# Shaping a minibinder against a Ruegeria DUF6151 protein

The target was a DUF6151 family protein from Ruegeria, or possibly one domain of it. The site combined a helical stretch rich in nonpolar side chains with neighbouring loops and strand residues.

Target sequence: MAGRDLAFGCACGKLRGVVRGVSPRNGARVDCYCKDCQAFARHLGADHILDENGGTAIYQTLPARLELTKGVENLACLRLTPKGTYRWYAKCCNTPLANTGGPKLRFVGTLLAGYKDGEMAQVMGAPTAVVNVGETAAAAGVKARGMKGLVMSILWRHFKAGFKARDRESPFFDAAGKPVVPPELAPRT

Starting binder, a 64-residue minibinder: SFLEFLLRAGKRMPAKELKESFDWLKNQFSDFSKETLDQFDFVLEKAIEKDNGNPEFFDKLFGD

Structure prediction before any mutation:
């Protein structure tokens, strides 16, 4: 089944892009309950993106599938620790958008806050992985699942992307591997 | 199996690339079991041996 291109951007509409070929083959729907995802949302005043148990809804794919087309001057980046995950957001309205590793890692977790309501659910349905379930979320009935399948799919897509220069591209890092926006250090509080 | 998948990744990928991927995964997933973490370390060790000219483990395992 061919994937579907979905509009992606910030809540106020100034930063816009597209995630191309959204499908179960090209990515994974993930709910992540880790404290760093929660801290990212809280730092931006965007707690409303979290579900009732503190989960962050993510579509995980290759960075090469995301293109930022308008308002890229509104892109900002923070890290909770000096060597931690790059956490990308729109500074115009503080919409949290994406999480990446360094420039050579062909992984991006795009946040569902960046998609139009309901569109990702129409294409991907329910999450196939629920990860980083801590004591609080577990007590509320959240059940961890699908982590090993997710890890295998991430590694497989990363490996395959090595064979095409186009699949190694990223909107977040330049050709020298430098982040396109200098990250701010924003320690978890 | 999950271990079999990791071993095939270790055979196929340069060890440096594999380490970067494993380190990122360990950073993203706080709930890996000790067994899974040990599997990551073992596969990386064998990938490093392979890249240093000692591929015997993978040759024996995969029959190449």
């Amino acid at each position: 089944m061919a994937g579907r291109d979905l509009a992606f951007g910030c809540a106020c509409g100034k930063l816009r892009g597209v995630v191309r070929g959204v499908s179960p083959r090209n990515g994974a729907r993930v709910d992540c309950y880790c404290k760093d995802c929660q801290a990212f949302a809280r730092h931006l005043g965007a707690d409303h993106i979290l579900d009732e148990n503190g989960g962050t809804a993510i579509y995980q794919t290759l960075p090469a599938r995301l293109e930022l087309t308008k308002g890229v001057e509104n892109l900002a980046c923070l890290r909770l620790t000096p060597k931690g995950t790059y956490r990308w957001y729109a500074k115009c309205c503080n919409t949290p958008l994406a999480n990446t590793g360094g420039p050579k890692l062909r992984f991006v977790g795009t946040l569902l806050a960046g998609y139009k309501d309901g569109e990702m659910a129409q294409v991907m349905g329910a999450p196939t992985a629920v990860v980083n379930v801590g004591e609080t979320a577990a007590a509320a009935g959240v059940k961890a699942r699908g982590m090993k399948g997710l890890v295998m799919s991430i590694l497989w897509r990363h490996f395959k992307a090595g064979f095409k220069a186009r699949d190694r591209e990223s909107p977040f890092f330049d050709a020298a591997g430098k982040p396109v926006v200098p990250p701010e250090l924003a320690p978890r509080t | 199996s999950f271990l079999e998948f990791l071993l095939r990744a270790g055979k196929r990928m340069p060890a440096k690339e594999l380490k970067e991927s494993f380190d990122w995964l360990k950073n993203q997933f706080s709930d890996f079991s000790k067994e899974t973490l040990d599997q990551f370390d073992f596969v990386l060790e064998k990938a490093i041996e392979k890249d240093n000219g000692n591929p015997e483990f993978f040759d024996k395992l995969f029959g190449d």

All structures and mutation effects here were inferred by computation, and none was measured.

In the starting model, binder helix 1 lay against the target's helical stretch, from K148 to F159. Binder helix 2 reached both that stretch and the target loop from G101 to F107, and the binder loop that followed met target V131, N132 and M147. Each candidate was built on the best design so far, called the baseline, and compared with it.

## Helix 1 and the polar contacts

The first candidate combined F2E, E20K and S30D. Binder F2, in helix 1, had rested on target K148, V151 and M152. E20 in helix 2 had grazed target K104 and L105, and the loop residue S30 had hydrogen-bonded to target N132. Together the mutations were predicted to impair binding severely, and they were discarded. No reliable pose emerged, so new contacts could not be read. Lost nonpolar packing or a lysine placed near target K104 may have contributed, but no mutation could be singled out.

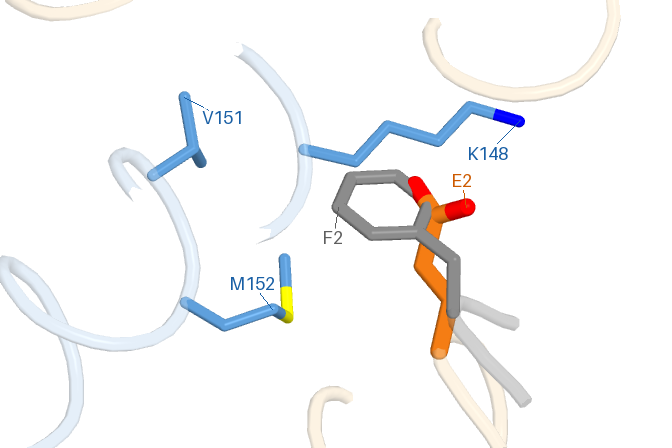
The binder's F2E mutation is shown with the old side chain in gray, the new one in orange, and target K148, V151 and M152 in blue. Throughout, dashed lines are the polar contacts of just the one model drawn; the text follows the consensus of the predictions, so the two can differ.

E17G removed a helix 2 side chain that had formed a salt bridge with target R106 and had hydrogen-bonded to and leaned on target H158. Its predicted effect on binding was essentially nil, and the baseline stayed. Glycine made no lasting contact, while binder F22 gained packing on target L155 and binder D31 on target M147. Exposed polar pairs compete with water, which may explain why these seemed dispensable.

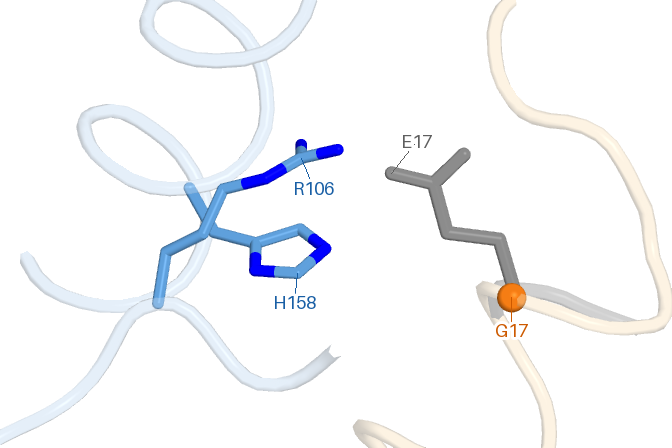
Binder mutation E17G is shown with target R106 and H158.

D31N took the charge off a binder loop residue that had only brushed target N132, V133 and M147. It left predicted binding about unchanged and was not kept. The asparagine still skimmed target N132 and M147, suggesting that this charge mattered little.

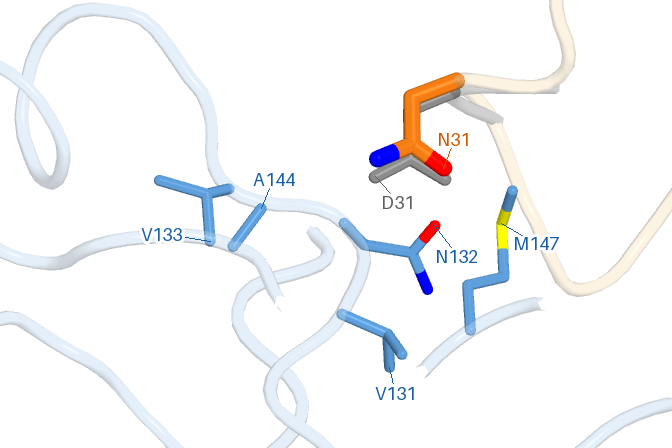
Binder mutation D31N is shown near target N132, V133 and M147.

## The contact faces of helices 1 and 2

S21I replaced a small polar residue in helix 2 that had scarcely reached target L105, L155 and H158. The mutation was predicted to improve binding, and the candidate became the baseline. Isoleucine packed against those same residues, bridging the target's loop and helix. Nearby packing shifted: binder F22 gained target L155, binder L25 lost it, and binder E17 and F29 eased off target H158 and V151, respectively. The likely benefit was a nonpolar side chain in place of a hydroxyl between leucines.

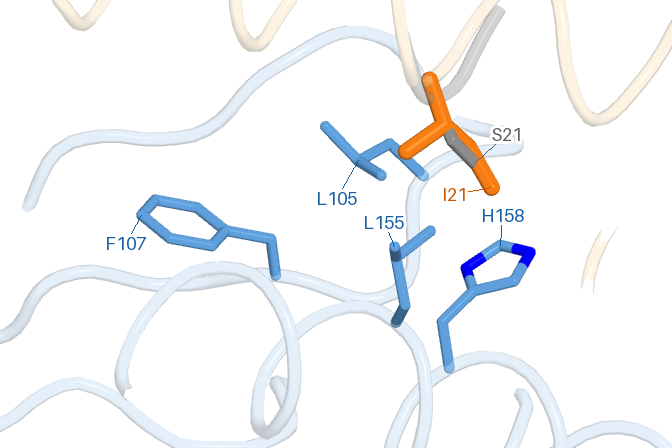
Binder mutation S21I is shown among target L105, F107, L155 and H158.

F2W, R12Y and Q28H came together. Binder F2 had covered target K148, V151 and M152, and R12 in helix 1 had lain against target F159. Q28, at the end of helix 2, had hydrogen-bonded to target T85 and, through its backbone, to target N132. The computed effect on binding was negligible, and the baseline stood. Each replacement kept its predecessor's contacts, and binder M13 also reached target F159. These positions apparently accepted other side chains able to do the same job.

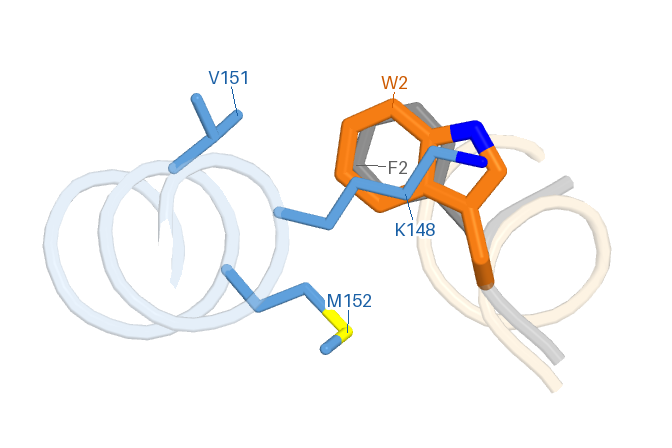
Binder mutation F2W is shown with target K148, V151 and M152.

F2Q and W24E exchanged aromatic residues for polar ones. Binder F2 had touched target K148, V151 and M152, while W24 in helix 2 had sat against target G101, L105 and F107. The pair weakened predicted binding and was dropped. Q2 lost target V151, and E24 lost target F107 while gaining a hydrogen bond to the backbone of target G102. Binder E17 also lost its polar contacts, and I21 slipped off target L105. The new bond and some added packing nearby probably could not replace the aromatic surfaces, though each mutation's share was unknown.

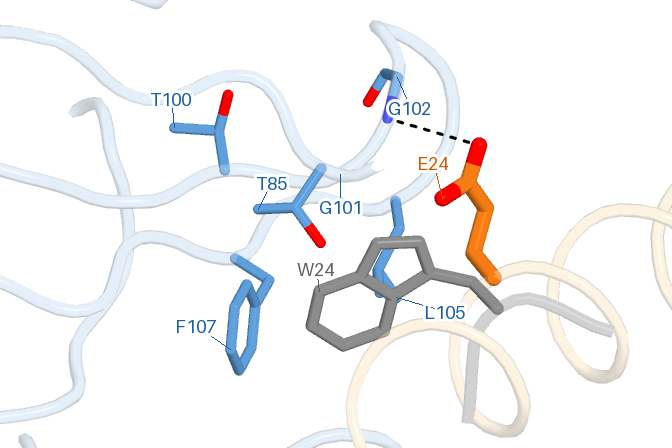
Binder mutation W24E is shown with target G101, G102, L105 and F107.

E17Q and Q28H both altered helix 2, where E17 had paired with target R106 and H158, and Q28 with target T85 and N132. They were predicted to make no difference to binding and were not carried forward. Q17 merely rested on target H158, and H28 kept only the backbone bond to target N132. Binder M13 and F40 picked up target F159 and V151, respectively. Again, polar side-chain contacts appeared easy to give up.

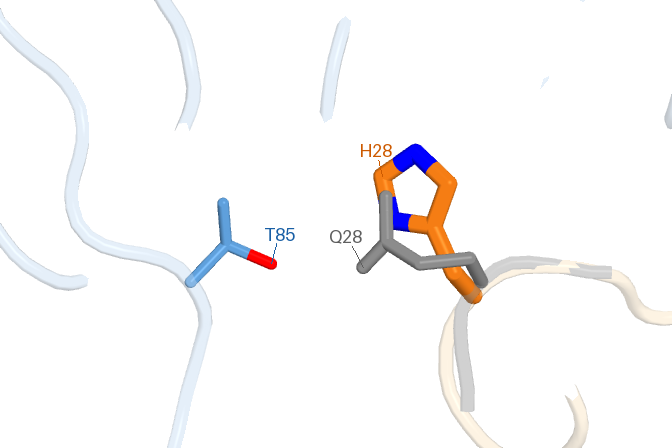
Binder mutation Q28H is shown beside target T85.

The next candidate carried F2E, F22Y and D31N. Binder F2 had lain over target K148, V151 and M152, and F22 in helix 2 against target L155. In this baseline, D31 had touched target M147 and bonded to the backbone of target N132. The expected effect was reduced binding, so the baseline remained. E2 formed a salt bridge with target K148 but lost V151, Y22 kept target L155, and N31 lost its hydrogen bond. Since D31N alone had been neutral earlier, F2E was the likeliest cause, although it was not isolated.

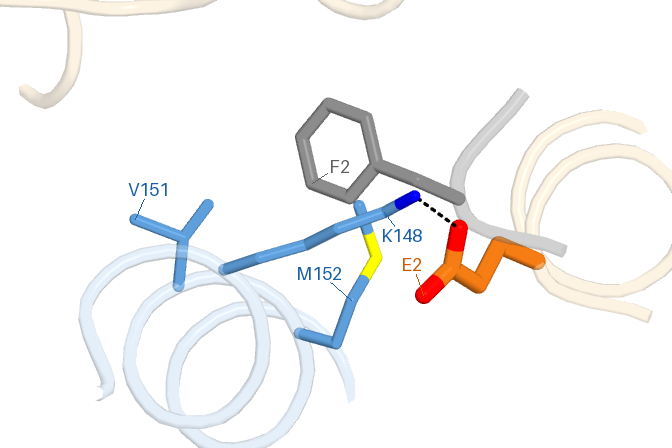
Binder mutation F2E is shown against target K148, V151 and M152.

A9L and Q28A enlarged one side chain and shortened another. A9 in helix 1 had made no stable contact, whereas Q28 had bonded to target T85 and N132. The pair strengthened predicted binding and entered the baseline. L9 reached target L155 and F159, and A28 kept the backbone bond to target N132. Binder W24 took over the bond to target T85, while binder M13 and L25 gained target F159 and L155, respectively. Leucine plausibly filled a gap over the hydrophobic helix, but the credit belonged to the pair.

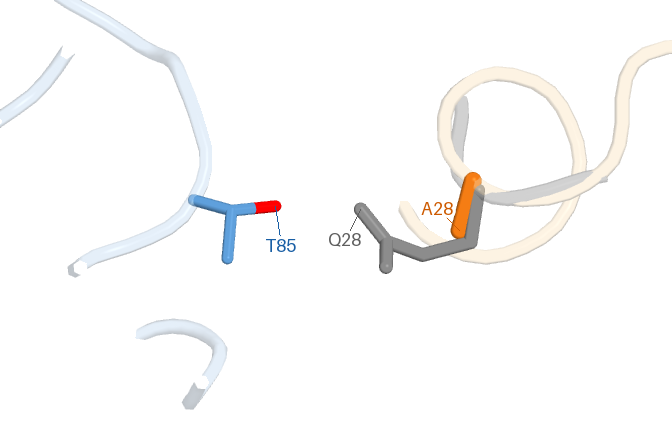
Binder mutation Q28A is shown beside target T85.

## Along the target helix, from M147 to F159

I21A and F32L trimmed nonpolar side chains. Binder I21 had contacted target L105 and H158, and the loop residue F32 had contacted target M147 and V151. Predicted binding was about the same, and the candidate was set aside. A21 made only glancing contact, L32 kept just target M147, and binder E17 and W24 lost their polar bonds. However, binder L25 and F29 gained target I154, and E35 in helix 3 formed a salt bridge with target K148. These gains may have offset the losses, or nonpolar character may have mattered more than size at position 21.

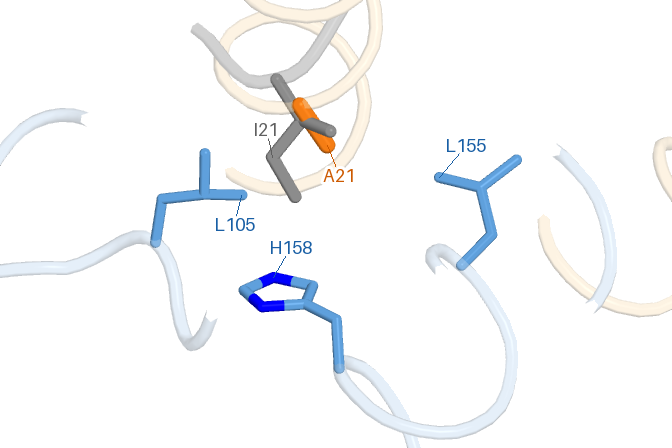
Binder mutation I21A is shown with target L105, L155 and H158.

R12K kept the positive charge of a helix 1 residue that had leaned on target F159. Relative to the baseline, it did essentially nothing to modelled binding and was not retained. Lysine lay against the same ring, presumably through its similar aliphatic stem. Binder W24 lost its bond to target T85 without evident cost.

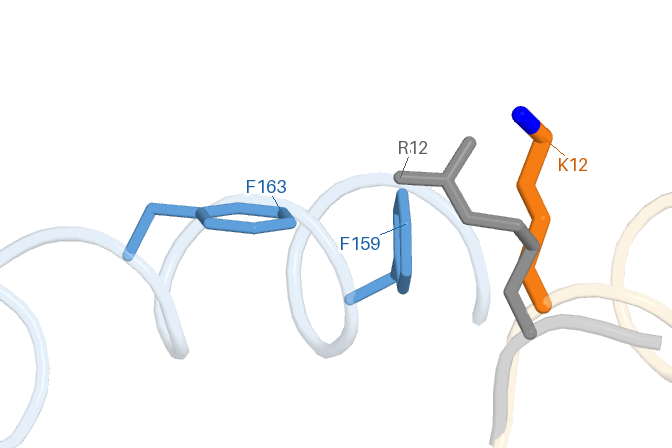
Binder mutation R12K is shown with target F159 and F163.

R12P, I21V and F29G were tried together. Binder R12 had touched target F159, I21 had touched target L105 and H158, and the loop residue F29 had nestled among target V131, M147, L150 and V151. The combination weakened computed binding and was discarded. P12 and V21 kept their predecessors' partners, but G29 only grazed target C34 and N132, and binder A28 and S30 lost hydrogen bonding to target N132. Removing the ring probably cost the loop its anchor, although proline may also have strained helix 1.

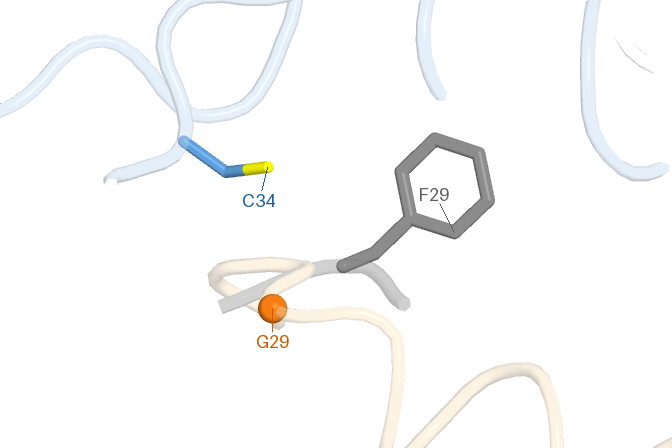
Binder mutation F29G is shown near target C34, with the old binder laid onto the new pose.

## The target loops and the interface rim

W24F, A28I and F32L changed helix 2 and the following loop. Binder W24 had covered target G101, L105 and F107 and bonded to T85. A28 had offered only its backbone to target N132, and F32 had rested on target M147 and V151. The set was predicted to improve binding and became the baseline.

F24 gave up the hydrogen bond but extended its packing to target T100. I28 added contact with target F107 while keeping the backbone bond, and L32 retained target M147. Binder L25 and F29 again gained target I154, and binder E35 paired with target K148. Those shifts had also accompanied F32L in a neutral candidate, so a closer nonpolar fit around target F107 was a plausible, unproven explanation.

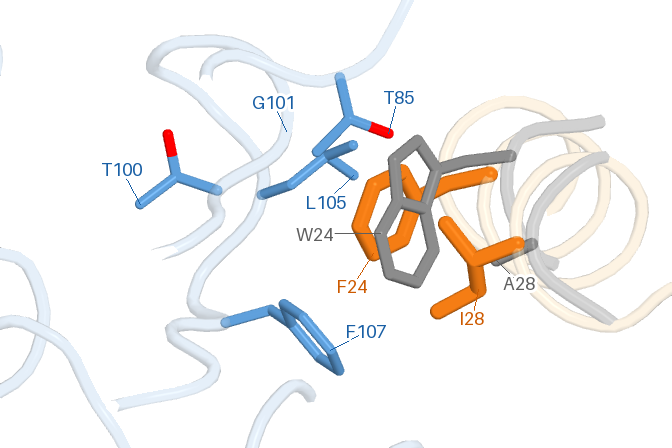
Binder mutations W24F and A28I are shown with target T85, T100, G101, L105 and F107.

R12F placed an aromatic ring where arginine had lain against target F159. The predicted change in binding was negligible, and arginine stayed. Phenylalanine touched the same residue and gained no other partner, suggesting that a ring offered little beyond what the arginine stem supplied.

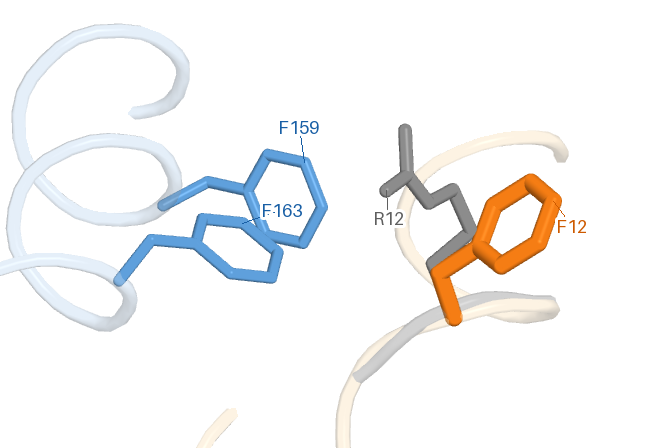
Binder mutation R12F is shown with target F159 and F163.

F5L, I28H and F29W formed another candidate. F5 in helix 1 had spanned target M152, L155 and W156, and binder I28 had met target F107 and N132. Binder F29 had sat among target V131, M147, L150, V151 and I154. The mutations greatly weakened predicted binding and were rejected.

L5 retained only target M152. H28 stayed on target F107 and bonded to T85, but lost the backbone bond to target N132. W29 reached target F107 and N132 while losing V151. Leucine may have been too small for its patch and tryptophan too large for its pocket, but the effects could not be separated.

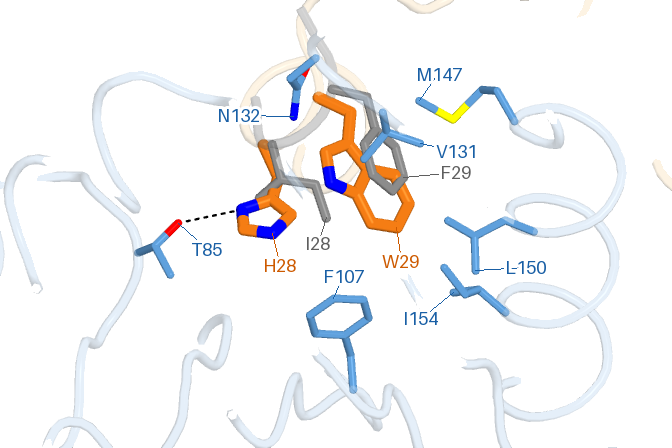
Binder mutations F29W and I28H are shown with target T85, F107, V131, N132, M147, L150 and I154.

F40L shortened a helix 3 residue that had touched target V151. It made essentially no difference to predicted binding and was not adopted. Leucine had no persistent target contact, perhaps at little cost because binder F2 and F29 already covered that valine.

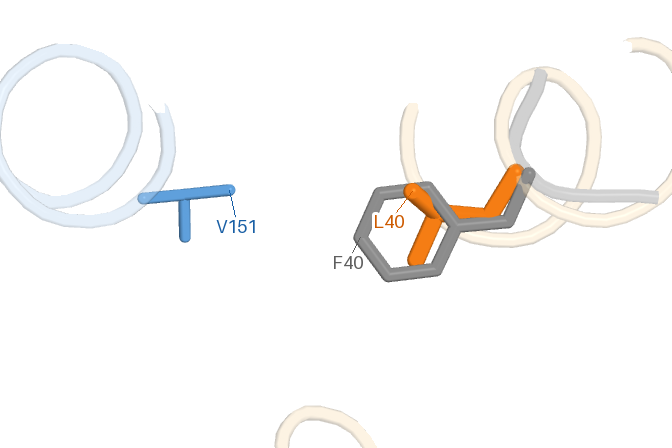
Binder mutation F40L is shown beside target V151.

M13F and F24Y altered a loop residue that had rested on target F159 and the helix 2 ring that had covered target T100, G101, L105 and F107. Their expected effect on binding was essentially none, and the baseline held. F13 extended to target F163, and Y24 added a hydrogen bond to the backbone of target G101. Binder R12 moved from target F159 to F163, binder E17 and L18 reached target F159, and binder K16 no longer sat near the like charge of target K104. The contacts did not explain why no gain followed.

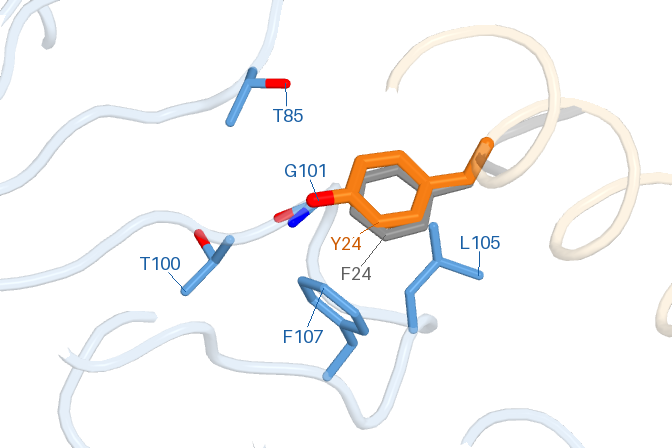
Binder mutation F24Y is shown with target T100, G101, L105 and F107.

## The whole interface

The best design carried A9L, S21I, W24F, Q28I and F32L. It was predicted to bind far better than the starting binder, with a confidently modelled interface.

Its sequence: SFLEFLLRLGKRMPAKELKEIFDFLKNIFSDLSKETLDQFDFVLEKAIEKDNGNPEFFDKLFGD

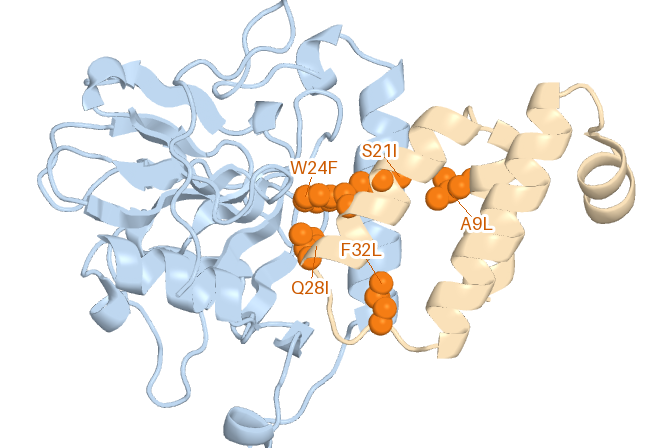
The final complex is shown with the target in pale blue, the binder in pale orange, and side chains that differ from the start as orange spheres.

The predictions favored continuous nonpolar coverage of the target helix and adjoining loops. On binder helix 1, that meant an aromatic residue at position 2 over target V151 and M152, phenylalanine at 5 against target L155 and W156, and leucine at 9 reaching target F159. On helix 2, they favored a nonpolar residue such as isoleucine at 21, an aromatic ring at 24 and isoleucine at 28 around target L105 and F107, with binder L25 resting on the target helix. In the following loop, phenylalanine at 29 filled the pocket by target M147 and L150, leucine sufficed at 32, and binder positions 28, 30 and 31 hydrogen-bonded to target N132.

Binder positions 12, 17, 31 and 40 tolerated the single mutations tried, and extra polar bonds brought no dependable gain. The changes to avoid, all inferred from combined mutations, were polar or charged replacements for the rings at 2 and 24, a smaller side chain at 5, and either glycine or tryptophan at 29.